# Exploring an antibody interface with a Marinobacter transposase

The target is a putative IS200-like transposase from Marinobacter.

Target sequence: MMEEMNWRKGRSVVYKNTIHLVFVTKYRRAVFTDEILTALEAIFRETCEQMGSELIECNGEGDHVHLIASVHPRHSISNFVGKLKGKSAYVLRRDYREEISPWLWGNHFWSPSYCAVSTGGASLDVVKNYVQKQQRPT

Starting antibody Fv, numbered sequentially along each chain: VH: QVQLVQSGAELKKPGSSVKVSCKASGYTFTKGEINWVKQAPGQGLEWIGRIAARIGFIHYNQDFKDKATLTVDKSTNTAYMELSSLRSEDTAVYYCAREPKPGLDDWGQGTLVTVSS VL: DIQMTQSPSTLSASVGDRVTITCKASENVDDGLSWYQQKPGKAPKLLIYGASSLHTGVPSRFSGSGSGTDFTLTISSLQPDDFATYYCGQVEPIPITFGQGTKVEVK

This is the structural model for those sequences.
């Protein structure tokens, strides 16, 4: 209960929503290297901060990334995801064009679908461990 | 001109293994994925898996995860598929195919693997 | 796994006929659908990718349409070279899966 108390105030209730997100590349193309995943984490962290939110974990493999984020309650999940996907696709196309262009087709970097599951309490540690065990490419 | 040239036909006994090669030319090998597809006699197409030549990342069809092992050798622009613990139902033509876009674009000529006692 | 179901299994046609083959996915595959032609003893040949994009060197009498779960390959005027077996395949989720094939044979 210790850190959860910062979510609740006297006359108002402020909830942090901790969610596990999975984004998959369009057509499951093996776009990501270790360097690109590191860049993705930095982009997601900055974007989360700009949205009053926090990136807790980020890891992935060649065709997907897992995020655990603490999301400010003012954001819908769909809007939060849209911002993360849009910003990351833009920055990667700008800064890593040569490295990623062989795997890209058309206008879409990410699959339009995503997985979003609320996580909290004791399950957070289990989900964090799962994300940390993703096998990063070299 | 993109070409994928596969190793020749193999006649194998049950319980043995086979390694099929797929040598690529006419494009930058590290800028693509190589897929493997099985076609048993008189049957349709069954995807085995694919390997990204740049990073060695592999997707396996779960049905083949304990049967097939995919590798690449970037120095020779060659992809390999090893089939282990061969059984009669592994008798098929095996194709490699390139995937530069959403579809299997360039195909090898196929390698017939026959498993018989 | 996404099941791909082609119709019909066999189709008898004459040169000049309009031929239509359908492919139905058990789940949404967006535009990740491709069409292949295969002749006996030969490797498959890509005709259509991204549901409707014509692969380089494929005659314009071939066209693809659809999205989501329902897809169609059309040959506007069948030629002698078009008697073959046709497969659809989806490449959006893993595993990649193929339809069972449609044999187009001379009437």
């Amino acid at each position: 209960m210790m850190e959860e108390m910062n979510w609740r105030k006297g006359r108002s209730v402020v909830y942090k929503n901790t969610i596990h997100l999975v984004f998959v590349t369009k057509y499951r193309r093996a776009v990501f290297t270790d360097e690109i995943l590191t860049a993705l984490e930095a982009i997601f962290r900055e974007t989360c901060e700009q949205m009053g939110s926090e990136l807790i974990e980020c890891n992935g493999e060649g065709d997907h990334v897992h995020l655990i984020a603490s999301v400010h309650p003012r954001h819908s999940i769909s809007n939060f995801v849209g911002k993360l996907k849009g910003k990351s696709a833009y920055v990667l196309r700008r800064d890593y064009r040569e490295e990623i262009s062989p795997w890209l087709w058309g206008n879409h970097f990410w699959s339009p679908s995503y997985c979003a599951v609320s996580t909290g309490g004791a399950s957070l540690d289990v989900v964090k461990n799962y994300v940390q065990k993703q096998q990063r490419p070299t | 001109q993109v070409q994928l040239v596969q190793s020749g036909a193999e006649l194998k006994k049950p319980g043995s293994s086979v390694k099929v090669s797929c040598k690529a030319s006419g494009y930058t090998f590290t800028k693509g994925e190589i897929n493997w597809v099985k076609q048993a006699p008189g049957q349709g197409l069954e995807w085995i898996g694919r390997i990204a030549a740049r990073i060695g990342f592999i997707h396996y069809n779960q049905d083949f995860k304990d049967k097939a092992t995919l590798t690449v050798d970037k120095s020779t622009n060659t992809a390999y598929m090893e089939l282990s613990s061969l059984r009669s139902e592994d008798t098929a033509v095996y194709y490699c195919a390139r995937e530069p876009k959403p579809g299997l674009d360039d195909w090898g000529q196929g390698t017939l693997v026959t498993v018989s006692s | 796994d996404i099941q791909m179901t082609q119709s019909p299994s066999t189709l008898s046609a004459s040169v000049g006929d309009r031929v239509t083959i359908t492919c139905k996915a058990s789940e949404n595959v967006d535009d990740g659908l491709s069409w292949y032609q295969q002749k006996p003893g030969k490797a498959p040949k890509l005709l259509i990718y991204g549901a409707s994009s014509l692969h380089t060197g494929v005659p314009s009498r071939f066209s693809g349409s659809g999205s989501g779960t329902d897809f169609t390959l059309t040959i506007s005027s069948l030629q002698p070279d078009d008697f073959a077996t046709y497969y659809c395949g989806q490449v959006e989720p893993i595993p990649i899966t193929f339809g069972q094939g449609t044999k187009v044979e001379v009437k």

All structures and binding outcomes here are computed predictions, and none has been measured in an experiment.

## VH CDR-H1 and CDR-H2

Q: What happens with asparagine in place of both VH Glu33 and VH Phe57?

A: The variant is predicted to bind much more weakly than the starting design. VH Glu33 normally forms a salt bridge with target Arg29 and a hydrogen bond to the Ala30 backbone, while VH Phe57 rests against target Ala30, Glu61, Gly62 and Asp63. Asparagine offers neither charge nor ring, so either loss could explain why the variant cannot be placed reliably.

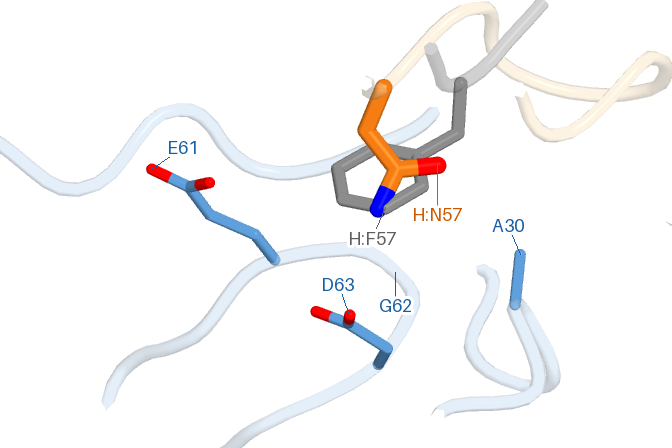
Asparagine in place of VH Phe57 near target Ala30 and Glu61 to Asp63, with the old side chain gray, the new one orange and the target blue. Each close-up shows one of several predicted models, with close polar atoms joined by dashes; the discussion ignores those that don't recur across predictions.

Q: What about arginine in place of VH Ile55 and proline in place of VL Ile94?

A: The predicted effect is strongly negative. The original isoleucines lie against target Pro137 and Arg28, respectively. Disturbing that packing may be costly, but the new complex is too uncertain to show why.

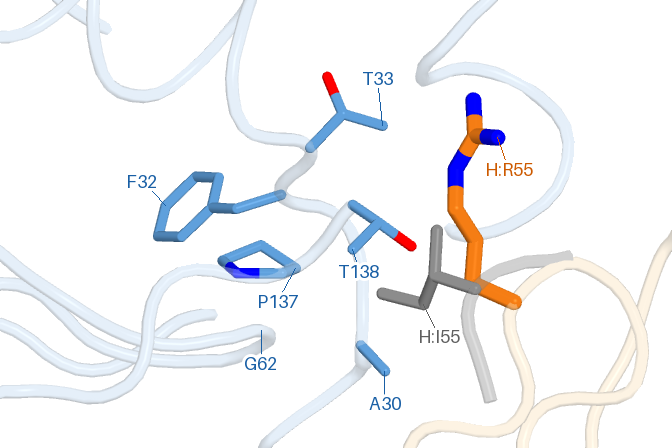
Arginine in place of VH Ile55, near target Phe32, Pro137 and Thr138.

Q: How does the design fare with alanine in place of VH Gly32 and threonine in place of VL Ser52?

A: It is predicted to bind more tightly and becomes the current lead. The contacts do not explain this: VH position 32 still only grazes target Trp103, and VL position 52 has no lasting partner. VH Glu33 even loses its hydrogen bond to target Ala30, and VH Lys101 its packing against target Trp105.

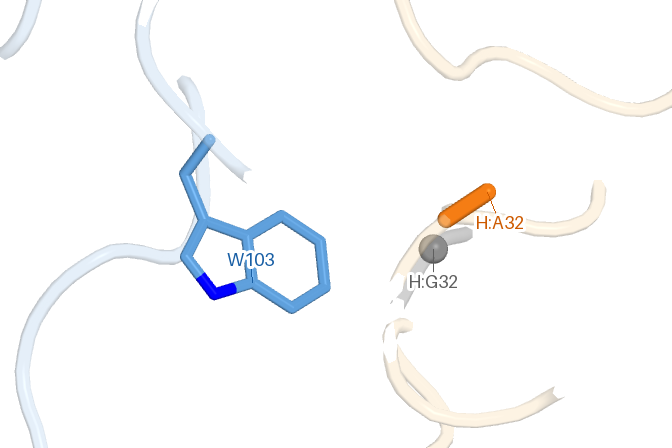
Alanine in place of VH Gly32, beside target Trp103.

## Around target Arg29 and Trp105

Q: What does asparagine in place of VH Pro102 do?

A: Predicted binding is far weaker than for the current lead. The proline sits against target Tyr27 and Trp105, and without it no dependable binding arrangement emerges. Those aromatic rings probably suit a rigid, nonpolar neighbour better than a polar amide.

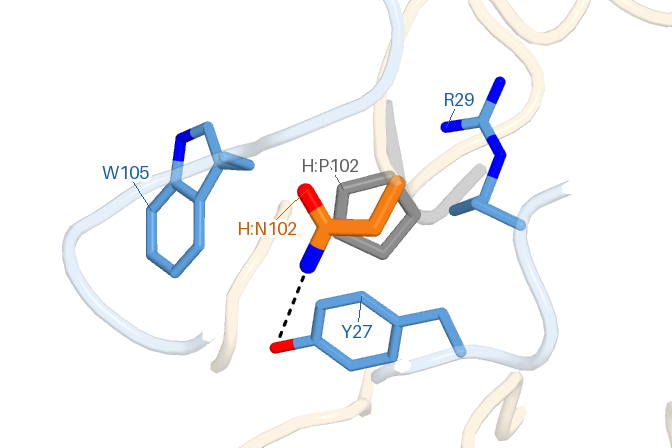
Asparagine in place of VH Pro102, near target Tyr27, Arg29 and Trp105.

Q: What does valine in place of VH Pro100 do?

A: The predicted effect is positive, and the mutation joins the current lead. Proline only brushes target Arg29 and Pro102, whereas valine makes a backbone hydrogen bond to Arg29. Removing the proline ring frees a backbone NH and relaxes the loop's geometry, either of which may allow the bond.

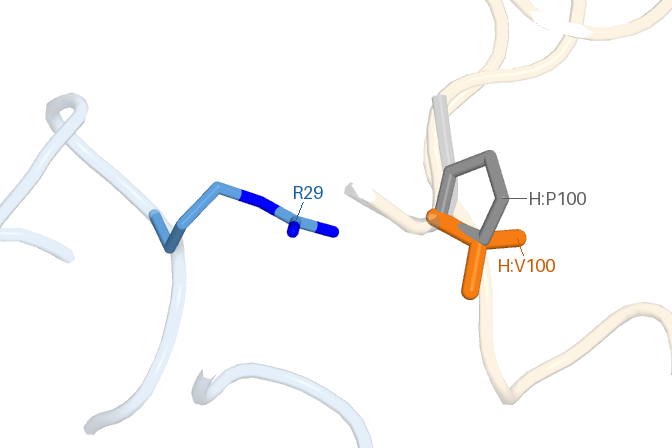
Valine in place of VH Pro100, beside target Arg29.

Q: What follows from serine in place of VL Tyr49 and lysine in place of VL Ser53?

A: This variant is predicted to bind much more weakly. The framework tyrosine packs against target Trp105, which serine scarcely reaches. The new lysine and VH Lys101 both meet that tryptophan, but flexible chains may be poor substitutes for an aromatic ring.

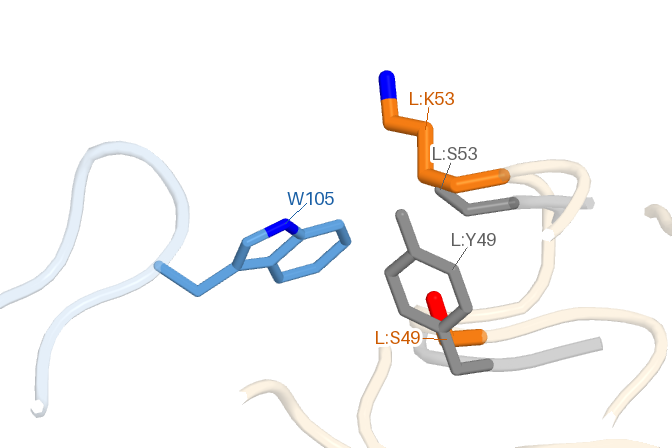
Serine in place of VL Tyr49 and lysine in place of VL Ser53, beside target Trp105.

## The tip of CDR-H2

Q: What happens with aspartate in place of VH Ile55 and glutamine in place of VH Glu99?

A: Tighter binding is predicted, so both mutations enter the current lead. Aspartate trades packing against target Pro137 for glancing contact, and glutamine keeps the backbone hydrogen bond to target Arg29. VH Arg54 gains a hydrogen bond to the target Phe32 backbone, which may help, although VH Arg50 now lies near the similarly charged target Arg29.

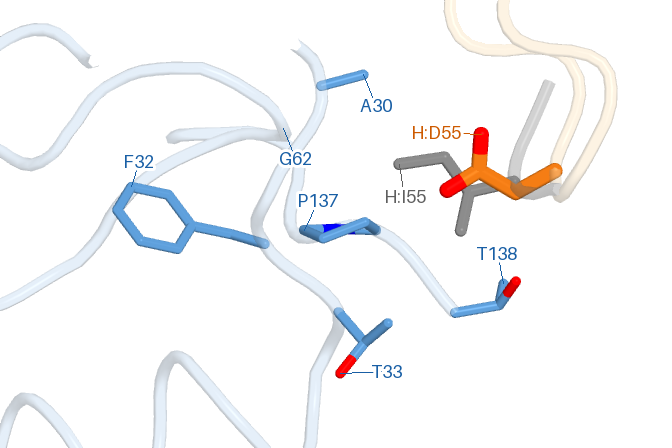
Aspartate in place of VH Ile55, near target Phe32, Pro137 and Thr138.

Q: What about proline in place of VH Arg54 and arginine in place of VL Ser53?

A: The pair has a large negative predicted effect. VH Arg54 donates hydrogen bonds to the backbone of target Ala30 and Phe32 and lies against Thr33 and Trp103. Proline, which has no donor, keeps only the Trp103 contact. The new VL arginine reaches target Trp105, apparently without compensating.

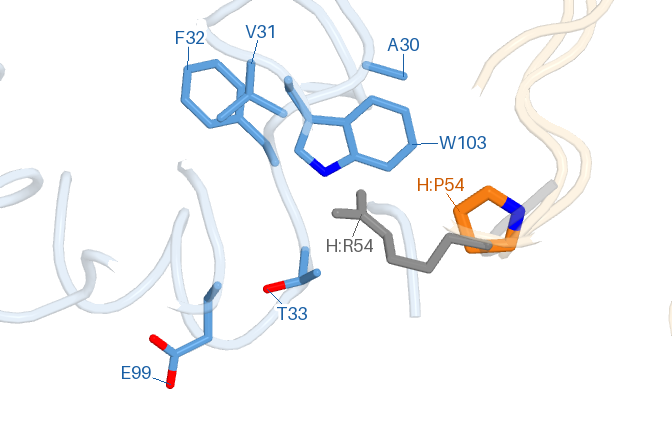
Proline in place of VH Arg54, near target Ala30, Phe32, Thr33 and Trp103.

Q: How do glycine in place of VH Arg54 and asparagine in place of VL Asp31 compare with the current lead?

A: Much weaker binding is predicted, with no trustworthy placement. Glycine removes the arginine's hydrogen-bonding side chain. VL Asp31 forms a salt bridge with target Lys26 and hydrogen bonds to Tyr27 and His108, and neutral asparagine cannot keep the bridge. Either loss may matter.

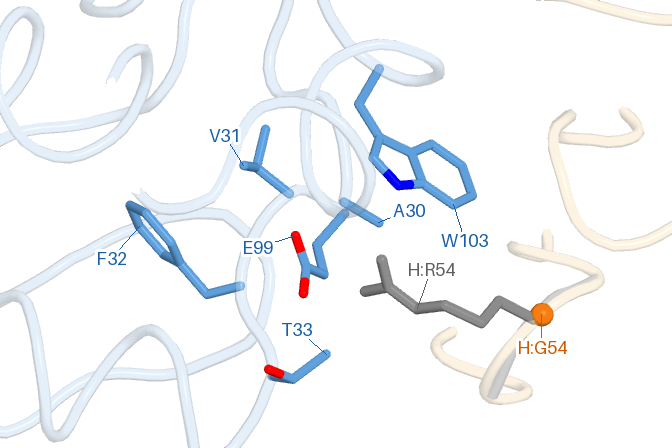
Glycine in place of VH Arg54, overlaid on the earlier design's pose near target Ala30, Phe32 and Trp103.

Q: What comes of leucine in place of VH Asp55 and tryptophan in place of VH Lys101?

A: The predicted effect is strongly negative. Both original residues make only light contact, the aspartate around target Pro137 and the lysine with target Arg29. Added hydrophobic bulk may disturb the loops, but the modelled complex is too uncertain to tell.

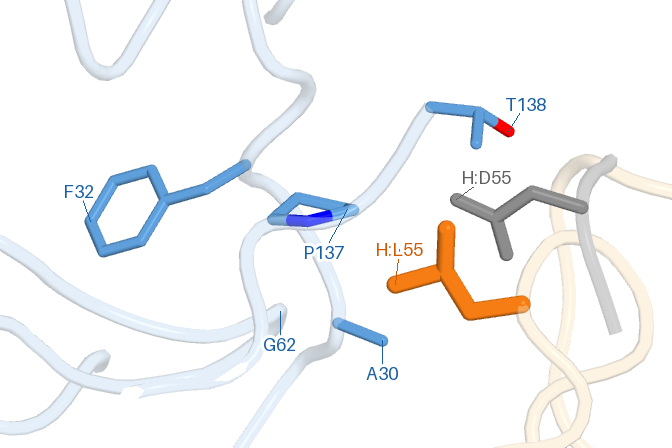
Leucine in place of VH Asp55, near target Phe32, Pro137 and Thr138.

## Around target Arg28 and Asp63

Q: What happens with leucine in place of VH Phe57 and lysine in place of VL Ser53?

A: The variant is predicted to bind far more weakly. Leucine still meets target Gly62 and Asp63 but loses Ala30, suggesting that a flat ring covers this loop better. The lysine finds no stable partner, and VL Asp31 loses its hydrogen bond to target His108.

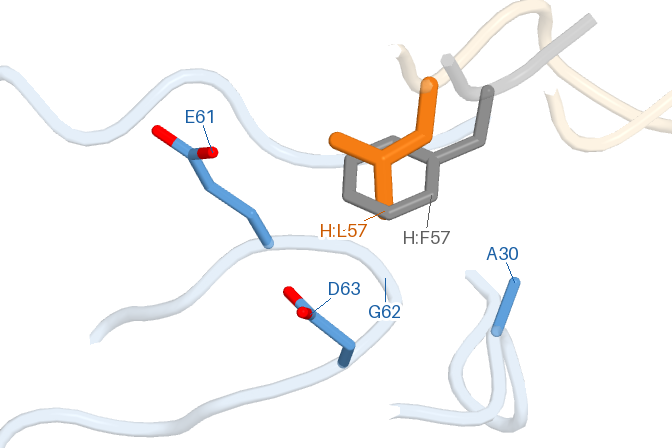
Leucine in place of VH Phe57, near target Ala30 and Glu61 to Asp63.

Q: What about lysine in place of VH Arg50 and glutamate in place of VL Asp30?

A: The predicted effect is roughly neutral, and the current lead stays. Lysine keeps the hydrogen bond to the target Arg28 backbone but drops the one to Tyr27. Glutamate preserves the salt bridge with target Lys26 and adds contact with Pro112. With both charges conserved, the gains and losses may cancel.

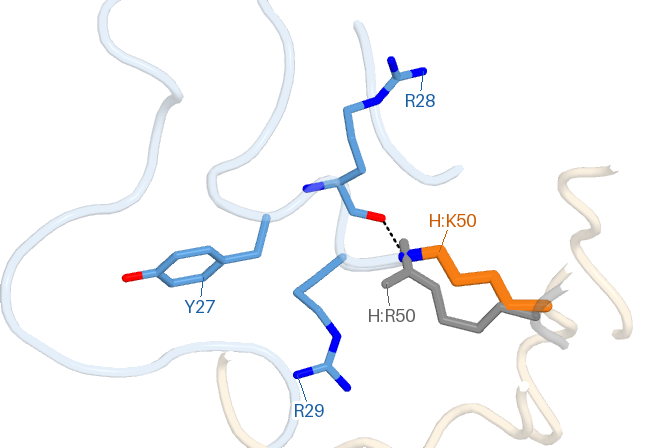
Lysine in place of VH Arg50, near target Tyr27, Arg28 and Arg29.

Q: What follows from aspartate in place of VH Phe57 and glutamine in place of VL Ser53?

A: Binding is predicted to weaken. Neither new residue holds a contact, and the antibody shifts, gaining packing against target Trp103 and Trp105 but losing hydrogen bonds to the backbone of Tyr27, Arg28 and Ala30. Aspartate lacks the ring and may also be repelled by target Glu61 and Asp63.

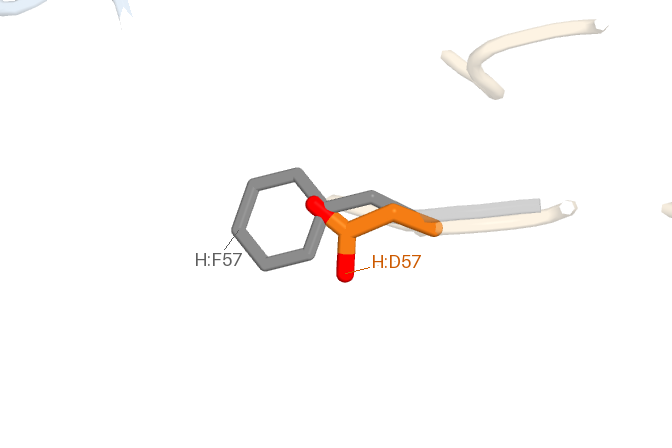
Aspartate in place of VH Phe57, with the old binder overlaid on the new pose and no target residue near enough to draw.

Q: What follows from tyrosine in place of VH Phe57 and aspartate in place of VL Pro93?

A: The predicted effect is positive, making this variant the current lead. Tyrosine keeps the ring, adds a hydroxyl and forms hydrogen bonds to target Glu61 and Asp63. Aspartate makes a salt bridge with target Arg28, which proline hardly reaches. Both plausibly help, although VH Arg54 loses its bond to target Phe32.

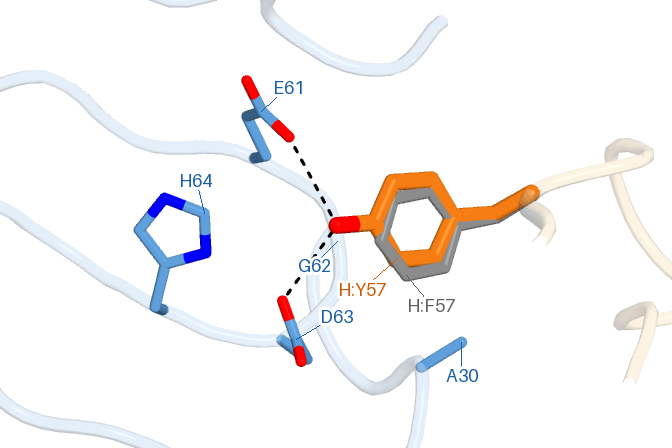
Tyrosine in place of VH Phe57, near target Ala30 and Glu61 to His64.

Q: What happens with proline in place of VH Ala53 and arginine in place of VL Ile96?

A: Predicted binding is about unchanged, so neither mutation is kept. VH position 53 has no regular partner before or after. The arginine gains a hydrogen bond to the target Tyr27 backbone while VH Arg50 loses its own, so the rearranged contacts may amount to an even exchange.

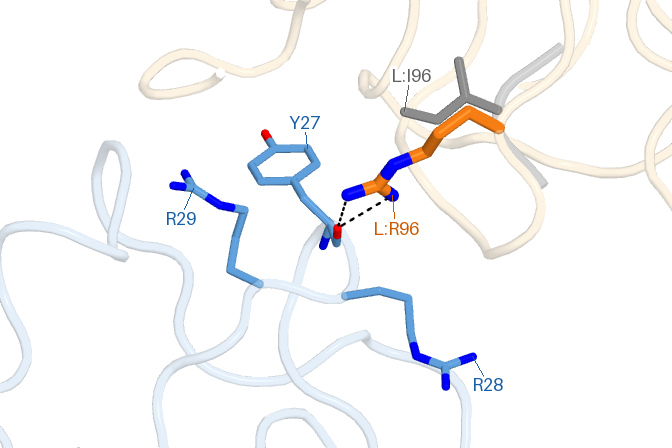
Arginine in place of VL Ile96, near target Tyr27, Arg28 and Arg29.

## The whole interface

The best design carries VH Ala32, Asp55, Tyr57, Gln99 and Val100, with VL Thr52 and Asp93. It is predicted to bind much more tightly than the starting design, through a confidently modelled interface.

Final sequence: VH: QVQLVQSGAELKKPGSSVKVSCKASGYTFTKAEINWVKQAPGQGLEWIGRIAARDGYIHYNQDFKDKATLTVDKSTNTAYMELSSLRSEDTAVYYCARQVKPGLDDWGQGTLVTVSS VL: DIQMTQSPSTLSASVGDRVTITCKASENVDDGLSWYQQKPGKAPKLLIYGATSLHTGVPSRFSGSGSGTDFTLTISSLQPDDFATYYCGQVEDIPITFGQGTKVEVK

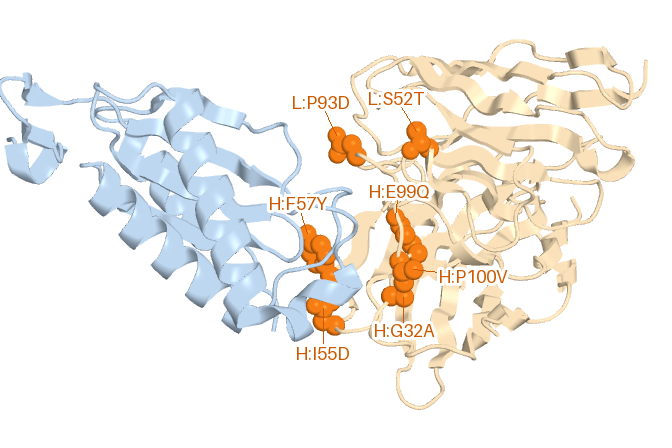
The final complex, with the target pale blue, the binder pale orange and side chains that differ from the start as orange spheres.

The predictions favor acidic partners for the target's basic loop: VL Asp30, Asp31 and Glu92 for target Lys26, VL Asp93 for target Arg28, and VH Glu33 for target Arg29. They also favor hydrogen-bond donors for that loop's backbone, with arginine at VH 54 and arginine or perhaps lysine at VH 50. At VH 100, valine is preferred to proline and bonds to target Arg29 through its backbone.

Rings appear to suit the neighbouring surfaces: VH Pro102 against target Tyr27 and Trp105, VL Tyr49 against target Trp105, and VH Tyr57 and His59 hydrogen-bonding around target Asp63.

The predictions argue against removing the rings at VH 57, VH 102 and VL 49, shortening VH Arg54, or neutralizing the acids in salt bridges. Only the mutations at VH 100 and 102 are tested alone, so the other preferences are inferred from paired mutations and modelled contacts.